# Side-chain swaps in a minibinder against a single-stranded DNA-binding protein

The site on this single-stranded DNA-binding protein from Limnohabitans sp. posed a mixed chemical problem. Its strands offered hydrophobic side chains and backbone groups, while the surrounding loops carried charges of both signs. A binder had to cover the greasy surface without leaving polar groups buried and unpaired.

Target sequence: MQVADQLQQPNLGWVDLRFLGENQMAIEAVIDGNLLEAPSQRMVAVGGKQVRITEMRVMSDSWKRGPDDELVQDAEKTKPVGITIWNERLGEHVMKTLRSGMRLQIEGSLYLHTWTVSDEDRASGKKDGAELRCNAEDVAVKLNRVESINMRAKQDQSAAPAA

Starting binder, a helical protein of 93 residues: DAYRPILAVLADPNATPEDIAKALQEMAKLDYAKMSERERENFARYLARDPERRRRIFQQIVQQLSKMTPDQRLELLEHPMFRQLVILAMPDQ

All structures and effects on binding described here were computed, not measured.

Initially, binder Met68, Leu76, Met81, Phe82 and Leu85 covered a target patch that included Leu112, Ala130 and Leu132. Binder Gln72 and His79 made hydrogen bonds to the target backbone. Each mutant was built from the incumbent, the best design to that point, and compared with it.

## A2P

Were the binder to take on A2P, the predicted result would be a large loss of binding. Binder Ala2, in the N-terminal loop, had no lasting contact with the target, and the mutant could not be placed reliably. Proline restricts the backbone, but the contacts did not explain the loss.

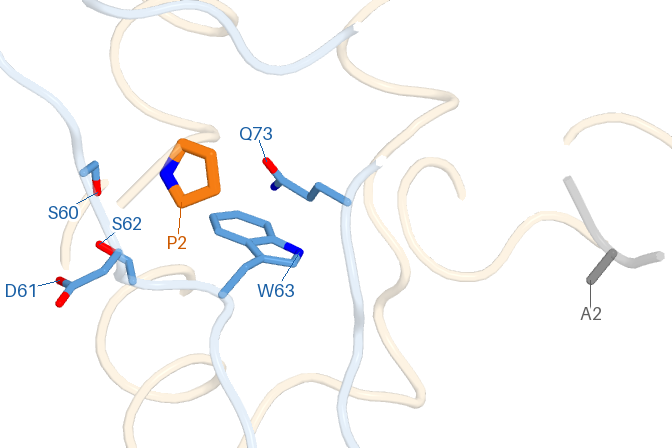
A2P overlaid on the earlier pose, with the old side chain gray, the new one orange, and target residues including Ser62 and Trp63 blue. Throughout, dashed lines are the polar contacts of just the one model drawn; some don't hold up in repeat predictions, and the text doesn't count them.

## T69K/Q72S/M81D

The T69K/Q72S/M81D mutant was built from the incumbent and was predicted to be much the weaker binder. In a shifted pose, Ser72 lost the contacts of Gln72, including the hydrogen bond to target Trp115, and Lys69 found no partner. Asp81 kept target Leu132 but lost Ile31 and Val81. Both the shortened glutamine and a carboxylate on hydrophobic surface were plausible costs.

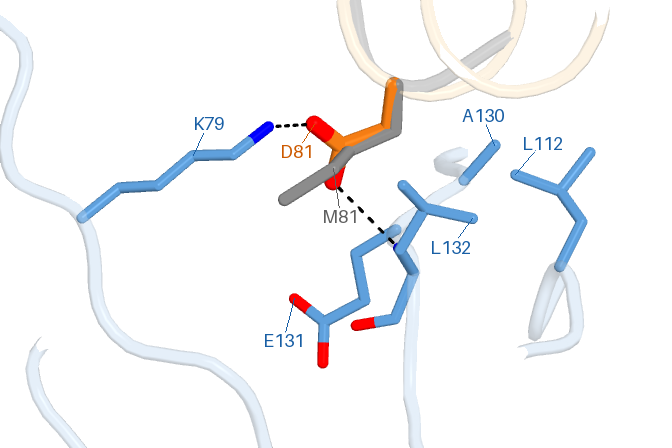
M81D near target Leu112 and Leu132, with the old binder overlaid on the new pose.

## F43I/I61T/L76F/F82Y

In this model, F43I/I61T/L76F/F82Y appeared to leave the binder far worse at binding, with no dependable docking arrangement. Binder Phe43 had rested against target Trp63, Ile61 had grazed Met25 and Ile27, and Leu76 and Phe82 had shared Leu112. Extra bulk and new hydroxyls may have spoiled these nonpolar fits.

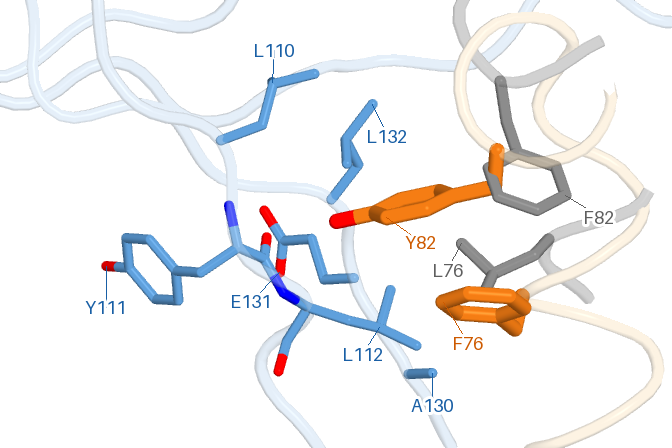
L76F and F82Y near target Leu112, Ala130 and Leu132.

## E39D/I57A/Q60L/I87Y

Our calculations indicated that E39D/I57A/Q60L/I87Y strongly disfavored complex formation, leaving the pose uncertain. Binder Glu39 had contacted target Trp63 and Ile57 had covered Ile27, while Gln60 was marginal and Ile87 had no steady partner. Shortening the first two could have removed useful surface, although no swap was tested alone.

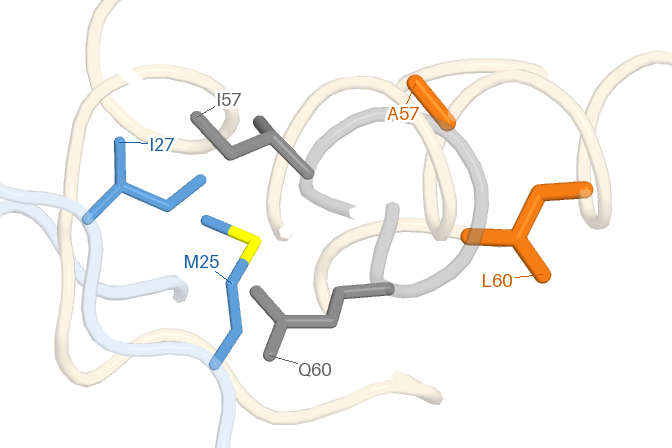
Q60L and I57A overlaid on the earlier pose beside target Met25 and Ile27.

## I57R/M68F/M81L

I57R/M68F/M81L, when placed in the incumbent, shifted predicted binding very unfavorably, and no convincing complex emerged. Arginine brought charge to a position facing target Ile27. Binder Met68 had lain against target Leu112 and Thr114, and Met81 against Ile31, Val81 and Leu132. A ring or branched chain may have fitted less readily than flexible methionine.

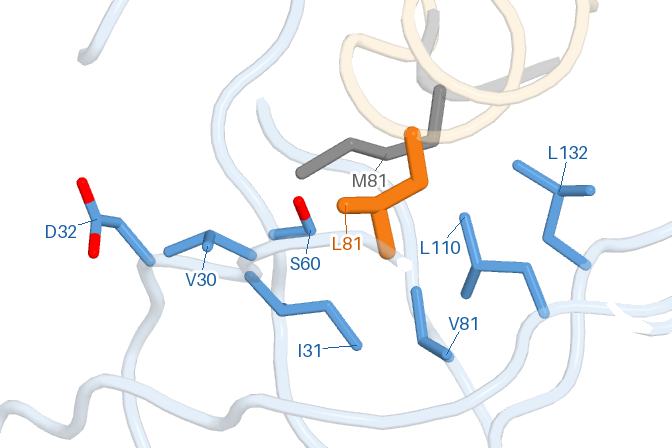
M81L among target Ile31, Val81 and Leu132.

## I57L/Q64I/D71E/E75A

The binder with I57L/Q64I/D71E/E75A was predicted to underperform the incumbent badly and had no well-defined pose. Alanine could not preserve the salt bridge from binder Glu75 to target Lys79. The other swaps altered side chains facing target Ile27, Met25, Leu112 and the Lys127–Asp128 loop, so the cause remained unresolved.

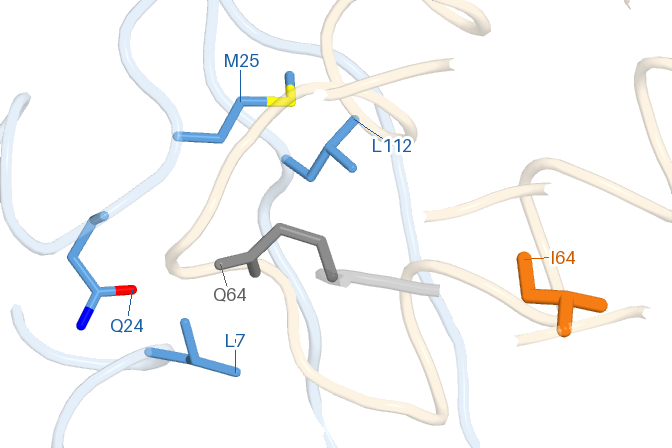
Q64I overlaid on the earlier pose near target Met25 and Leu112.

## H79Q

Were the binder to take on H79Q, the expected result would be an improvement in binding. Binder His79, in the loop between helices 5 and 6, had contacted target Lys79, Glu131 and Leu132 and hydrogen-bonded to the backbone of Pro80. Glutamine kept all of this and added a hydrogen bond to the Leu132 backbone.

Its flexible amide, both donor and acceptor, probably suited these backbone groups better than a rigid ring. The pose also shifted, bringing binder Met68 against target Ala130 and binder Leu85 against Leu132. This mutant became the incumbent.

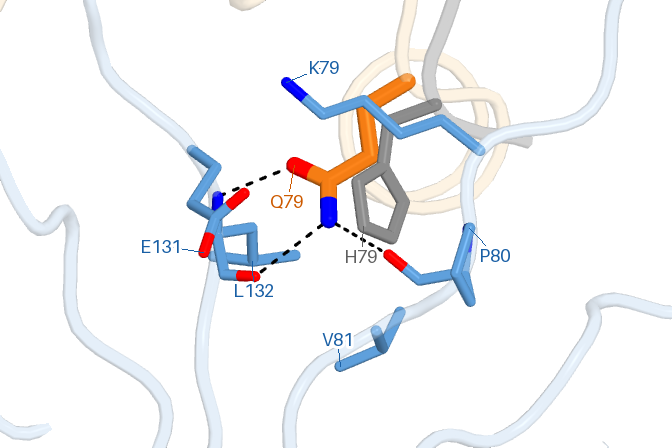
H79Q beside target Pro80, Glu131 and Leu132.

## D50E/R53F/D71S/L76I

The D50E/R53F/D71S/L76I mutant was modelled as a far weaker binder than the incumbent, and its placement was unreliable. Binder Asp50 and Arg53 had lacked steady target contacts. Ser71 removed a charge near target Asp128, but any relief was evidently outweighed. Isoleucine, branched nearer the backbone than Leu76, may have fitted poorly against target Leu112 and Ala130.

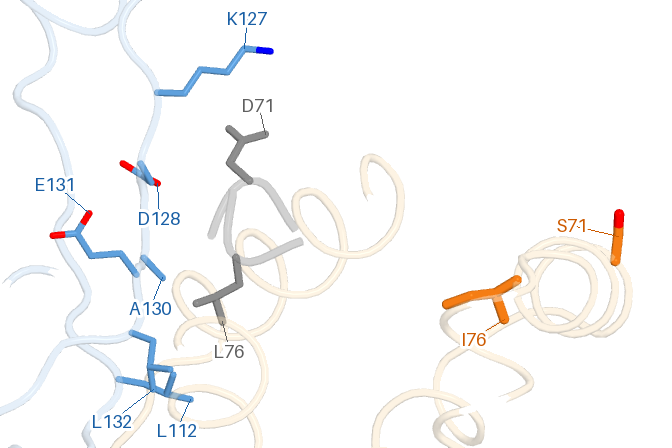
L76I and D71S overlaid on the earlier pose near target Leu112, Asp128 and Ala130.

## L65W/Q72F/Q79I

In this model, L65W/Q72F/Q79I appeared to make binding much worse, with no trustworthy pose. Binder Leu65, which had only brushed target Leu112, became far bulkier. Neither phenylalanine nor isoleucine could reproduce the glutamines' hydrogen bonds to the backbone of target Trp115, Pro80 and Leu132, a likely liability.

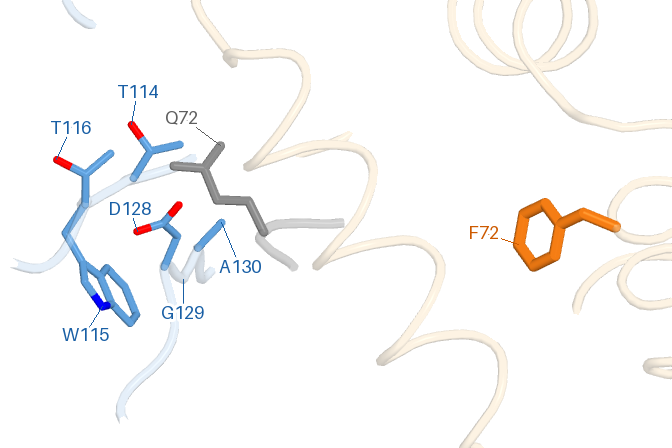
Q72F overlaid on the earlier pose near target Thr114, Trp115 and Gly129.

## D1S/K34R/E75R

Our calculations indicated that D1S/K34R/E75R favored complex formation. In an altered pose, binder positions 1 and 34, previously unengaged, reached an acidic target loop: Ser1 hydrogen-bonded to Glu70, and Arg34 formed a salt bridge with Asp68. Binder Tyr3 and Arg83 also met target Leu71, and binder Gln84 gained a hydrogen bond to Ser60.

On helix 5, Arg75 gave up the glutamate's salt bridge to target Lys79 for one to Glu131 and lay against Trp115, despite now sitting near a like charge. Better matching to the target's acids could explain the gain, though the credit could not be divided. All three swaps were carried forward.

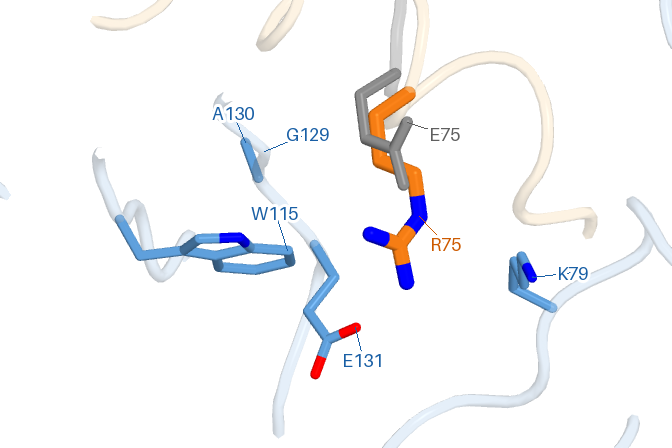
E75R among target Lys79, Trp115 and Glu131.

## L47F

L47F, when placed in the incumbent, left predicted binding about where it was. Neither side chain at this binder loop position engaged the target. Neighboring Tyr46 gained a contact with target Val30 without evident benefit, and the swap was not kept.

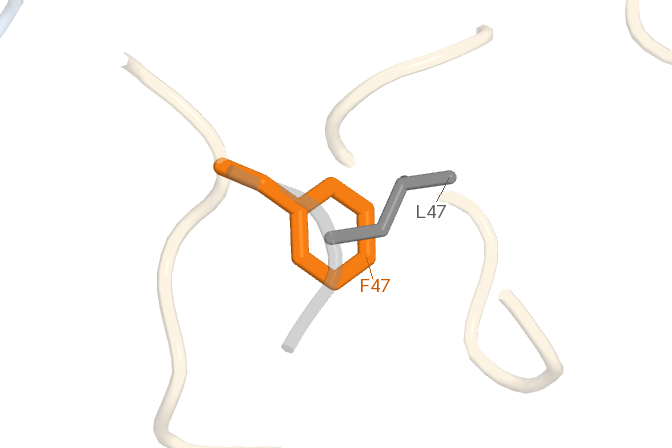
L47F with the old binder overlaid on the new pose and no target residue close enough to draw.

## M68L/D71E/L77F/L85P

The binder with M68L/D71E/L77F/L85P was predicted to fall far short of the incumbent. Leu68 only skimmed the surface Met68 had covered, Glu71 sat near the like charge of target Asp128, and Phe77 made no steady contact. Pro85 lost target Leu132 and may have distorted helix 6. The shifted pose gained some contacts but broke the salt bridge from binder Arg75 to target Glu131.

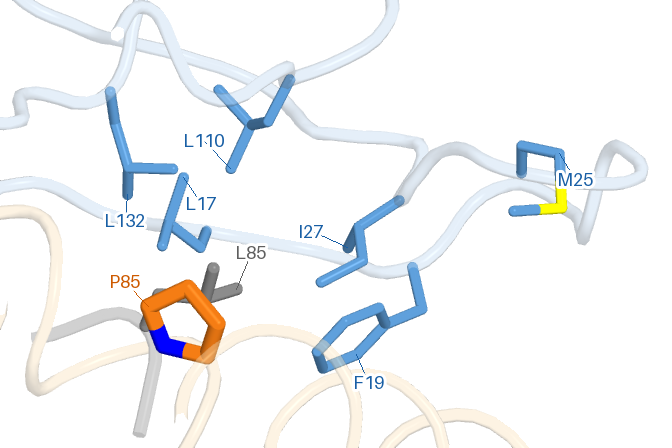
L85P near target Leu17, Leu110 and Leu132.

## E78K

Were the binder to take on E78K, essentially no change in binding would be expected. Binder residue 78 lost its packing against target Lys79, but their backbone-to-backbone hydrogen bond survived a shift in pose. Such a bond needs no particular side chain, which may explain why charge reversal was tolerated. The incumbent stayed.

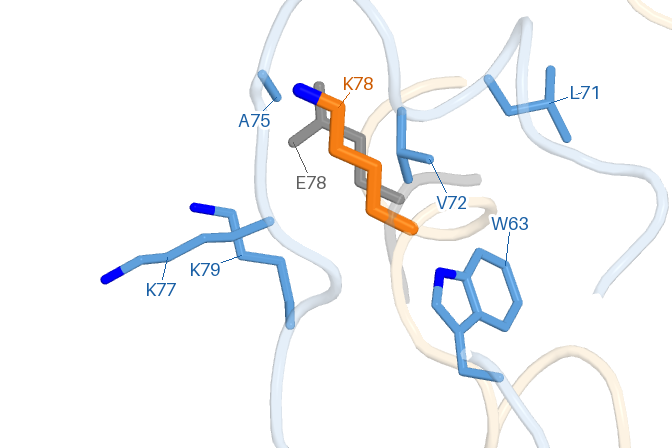
E78K near target Lys77 and Lys79.

## P80G

The P80G mutant was computed to be neither appreciably stronger nor weaker than the incumbent. Binder Pro80, at the start of helix 6, had touched target Met59, Trp63 and Thr78, whereas glycine only grazed Ser60 and Trp63. Contacts from binder Arg83 to target Leu71 and from Gln84 to Ser60 also vanished. These interactions seemed dispensable, but glycine was not adopted.

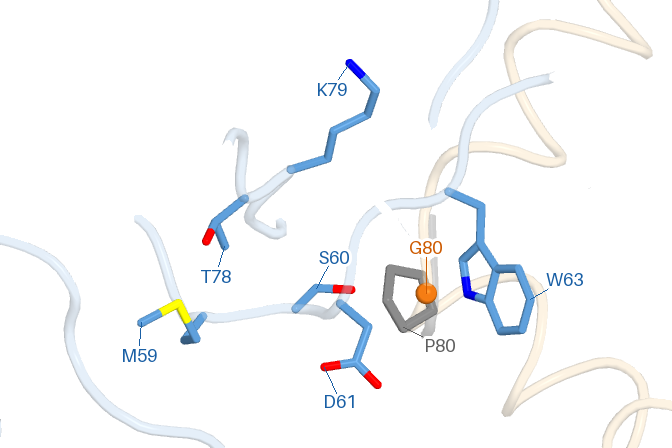
P80G near target Met59, Trp63 and Thr78.

## K67L/Q72Y/Q79L

In this model, K67L/Q72Y/Q79L appeared to leave the binder much worse at binding, without a credible pose. Binder Lys67 had made no steady contact, so suspicion fell on the glutamines. Leucine cannot hydrogen-bond through its side chain, and tyrosine's hydroxyl was probably misplaced for the backbone of target Trp115.

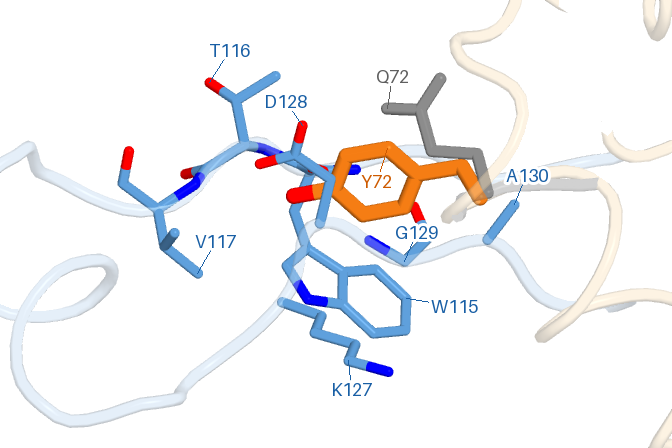
Q72Y overlaid on the earlier pose near target Trp115, Asp128 and Gly129.

## A33G/Y46R/P80T/M90A

Our calculations indicated that A33G/Y46R/P80T/M90A favored complex formation. Binder Tyr46 had by then lost steady contact, and arginine formed a salt bridge with target Asp32, although close to Lys142. Thr80 rested against target Ser62 and Trp63 and hydrogen-bonded to Thr78 through both side chain and backbone, which proline could not do.

Binder positions 33 and 90 remained off the interface. Elsewhere, binder Ile6 gained target Leu71 as Arg83 lost it, and Gln84 lost its hydrogen bonds to Ser60 and Ser62. The new polar pairings were the likeliest source of the gain, though neither was isolated. All four swaps entered the incumbent.

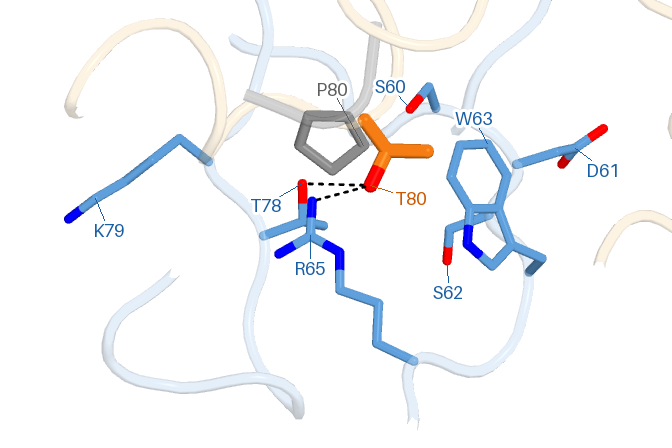
P80T beside target Ser62, Trp63 and Thr78.

## R34D/L76I/Q79I

R34D/L76I/Q79I, when placed in the incumbent, sharply reduced predicted binding. Asp34 lost the salt bridge to target Asp68 and the hydrogen bond to the Lys64 backbone. As the pose moved, binder Ser1 and Ile6 also lost their hold on that loop. Ile76 and Ile79 kept their packing partners, but position 79 lost its hydrogen bonds to the target backbone. Preserved packing apparently could not replace polar pairing.

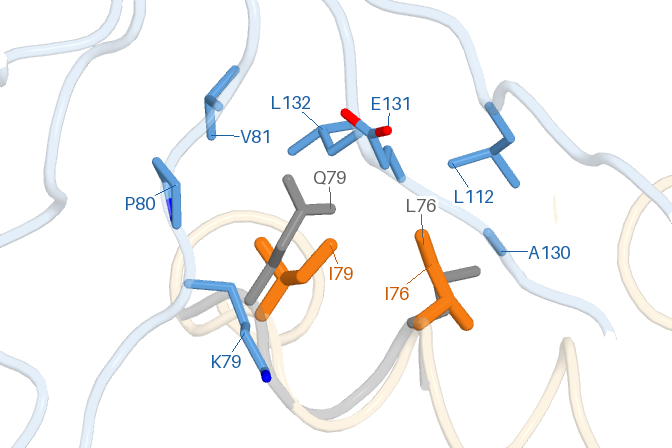
Q79I and L76I near target Pro80, Leu112 and Leu132.

## The final design

The best design carried D1S/A33G/K34R/Y46R/E75R/H79Q/P80T/M90A. It was predicted to bind far better than the starting binder, with a confidently modelled interface.

Final sequence: SAYRPILAVLADPNATPEDIAKALQEMAKLDYGRMSERERENFARRLARDPERRRRIFQQIVQQLSKMTPDQRLRLLEQTMFRQLVILAAPDQ

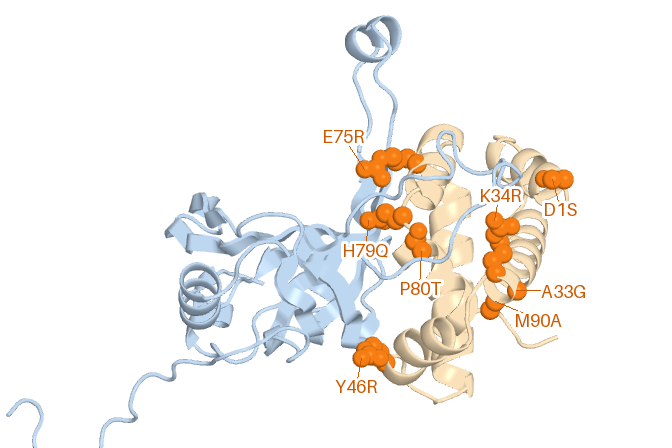
The final complex, with the target pale blue, the binder pale orange and side chains that differ from the start as orange spheres.

## What the target wants

The predictions favored a nonpolar center, with binder Met68, Leu76, Met81, Phe82 and Leu85 covering the target surface around Leu112, Ala130 and Leu132, and Ile57 covering Ile27. Beside it, they favored glutamines at binder positions 72 and 79 to pair with the target backbone. Gln79 had the clearest support, as the only gain traced to a single swap.

At the rim, the favored designs placed arginines at binder positions 34, 46 and 75 against target Asp68, Asp32 and Glu131. Small hydroxyl side chains at positions 1 and 80 met target Glu70 and Thr78. Binder positions 47, 78 and 80 each tolerated a substitution.

The predictions argued against hydrophobic replacements for the two glutamines, charge or reshaping in the nonpolar center, an acid at position 34, and proline at positions 2 or 85. Except for A2P, these warnings rested on combined swaps and remained inferences about any one position.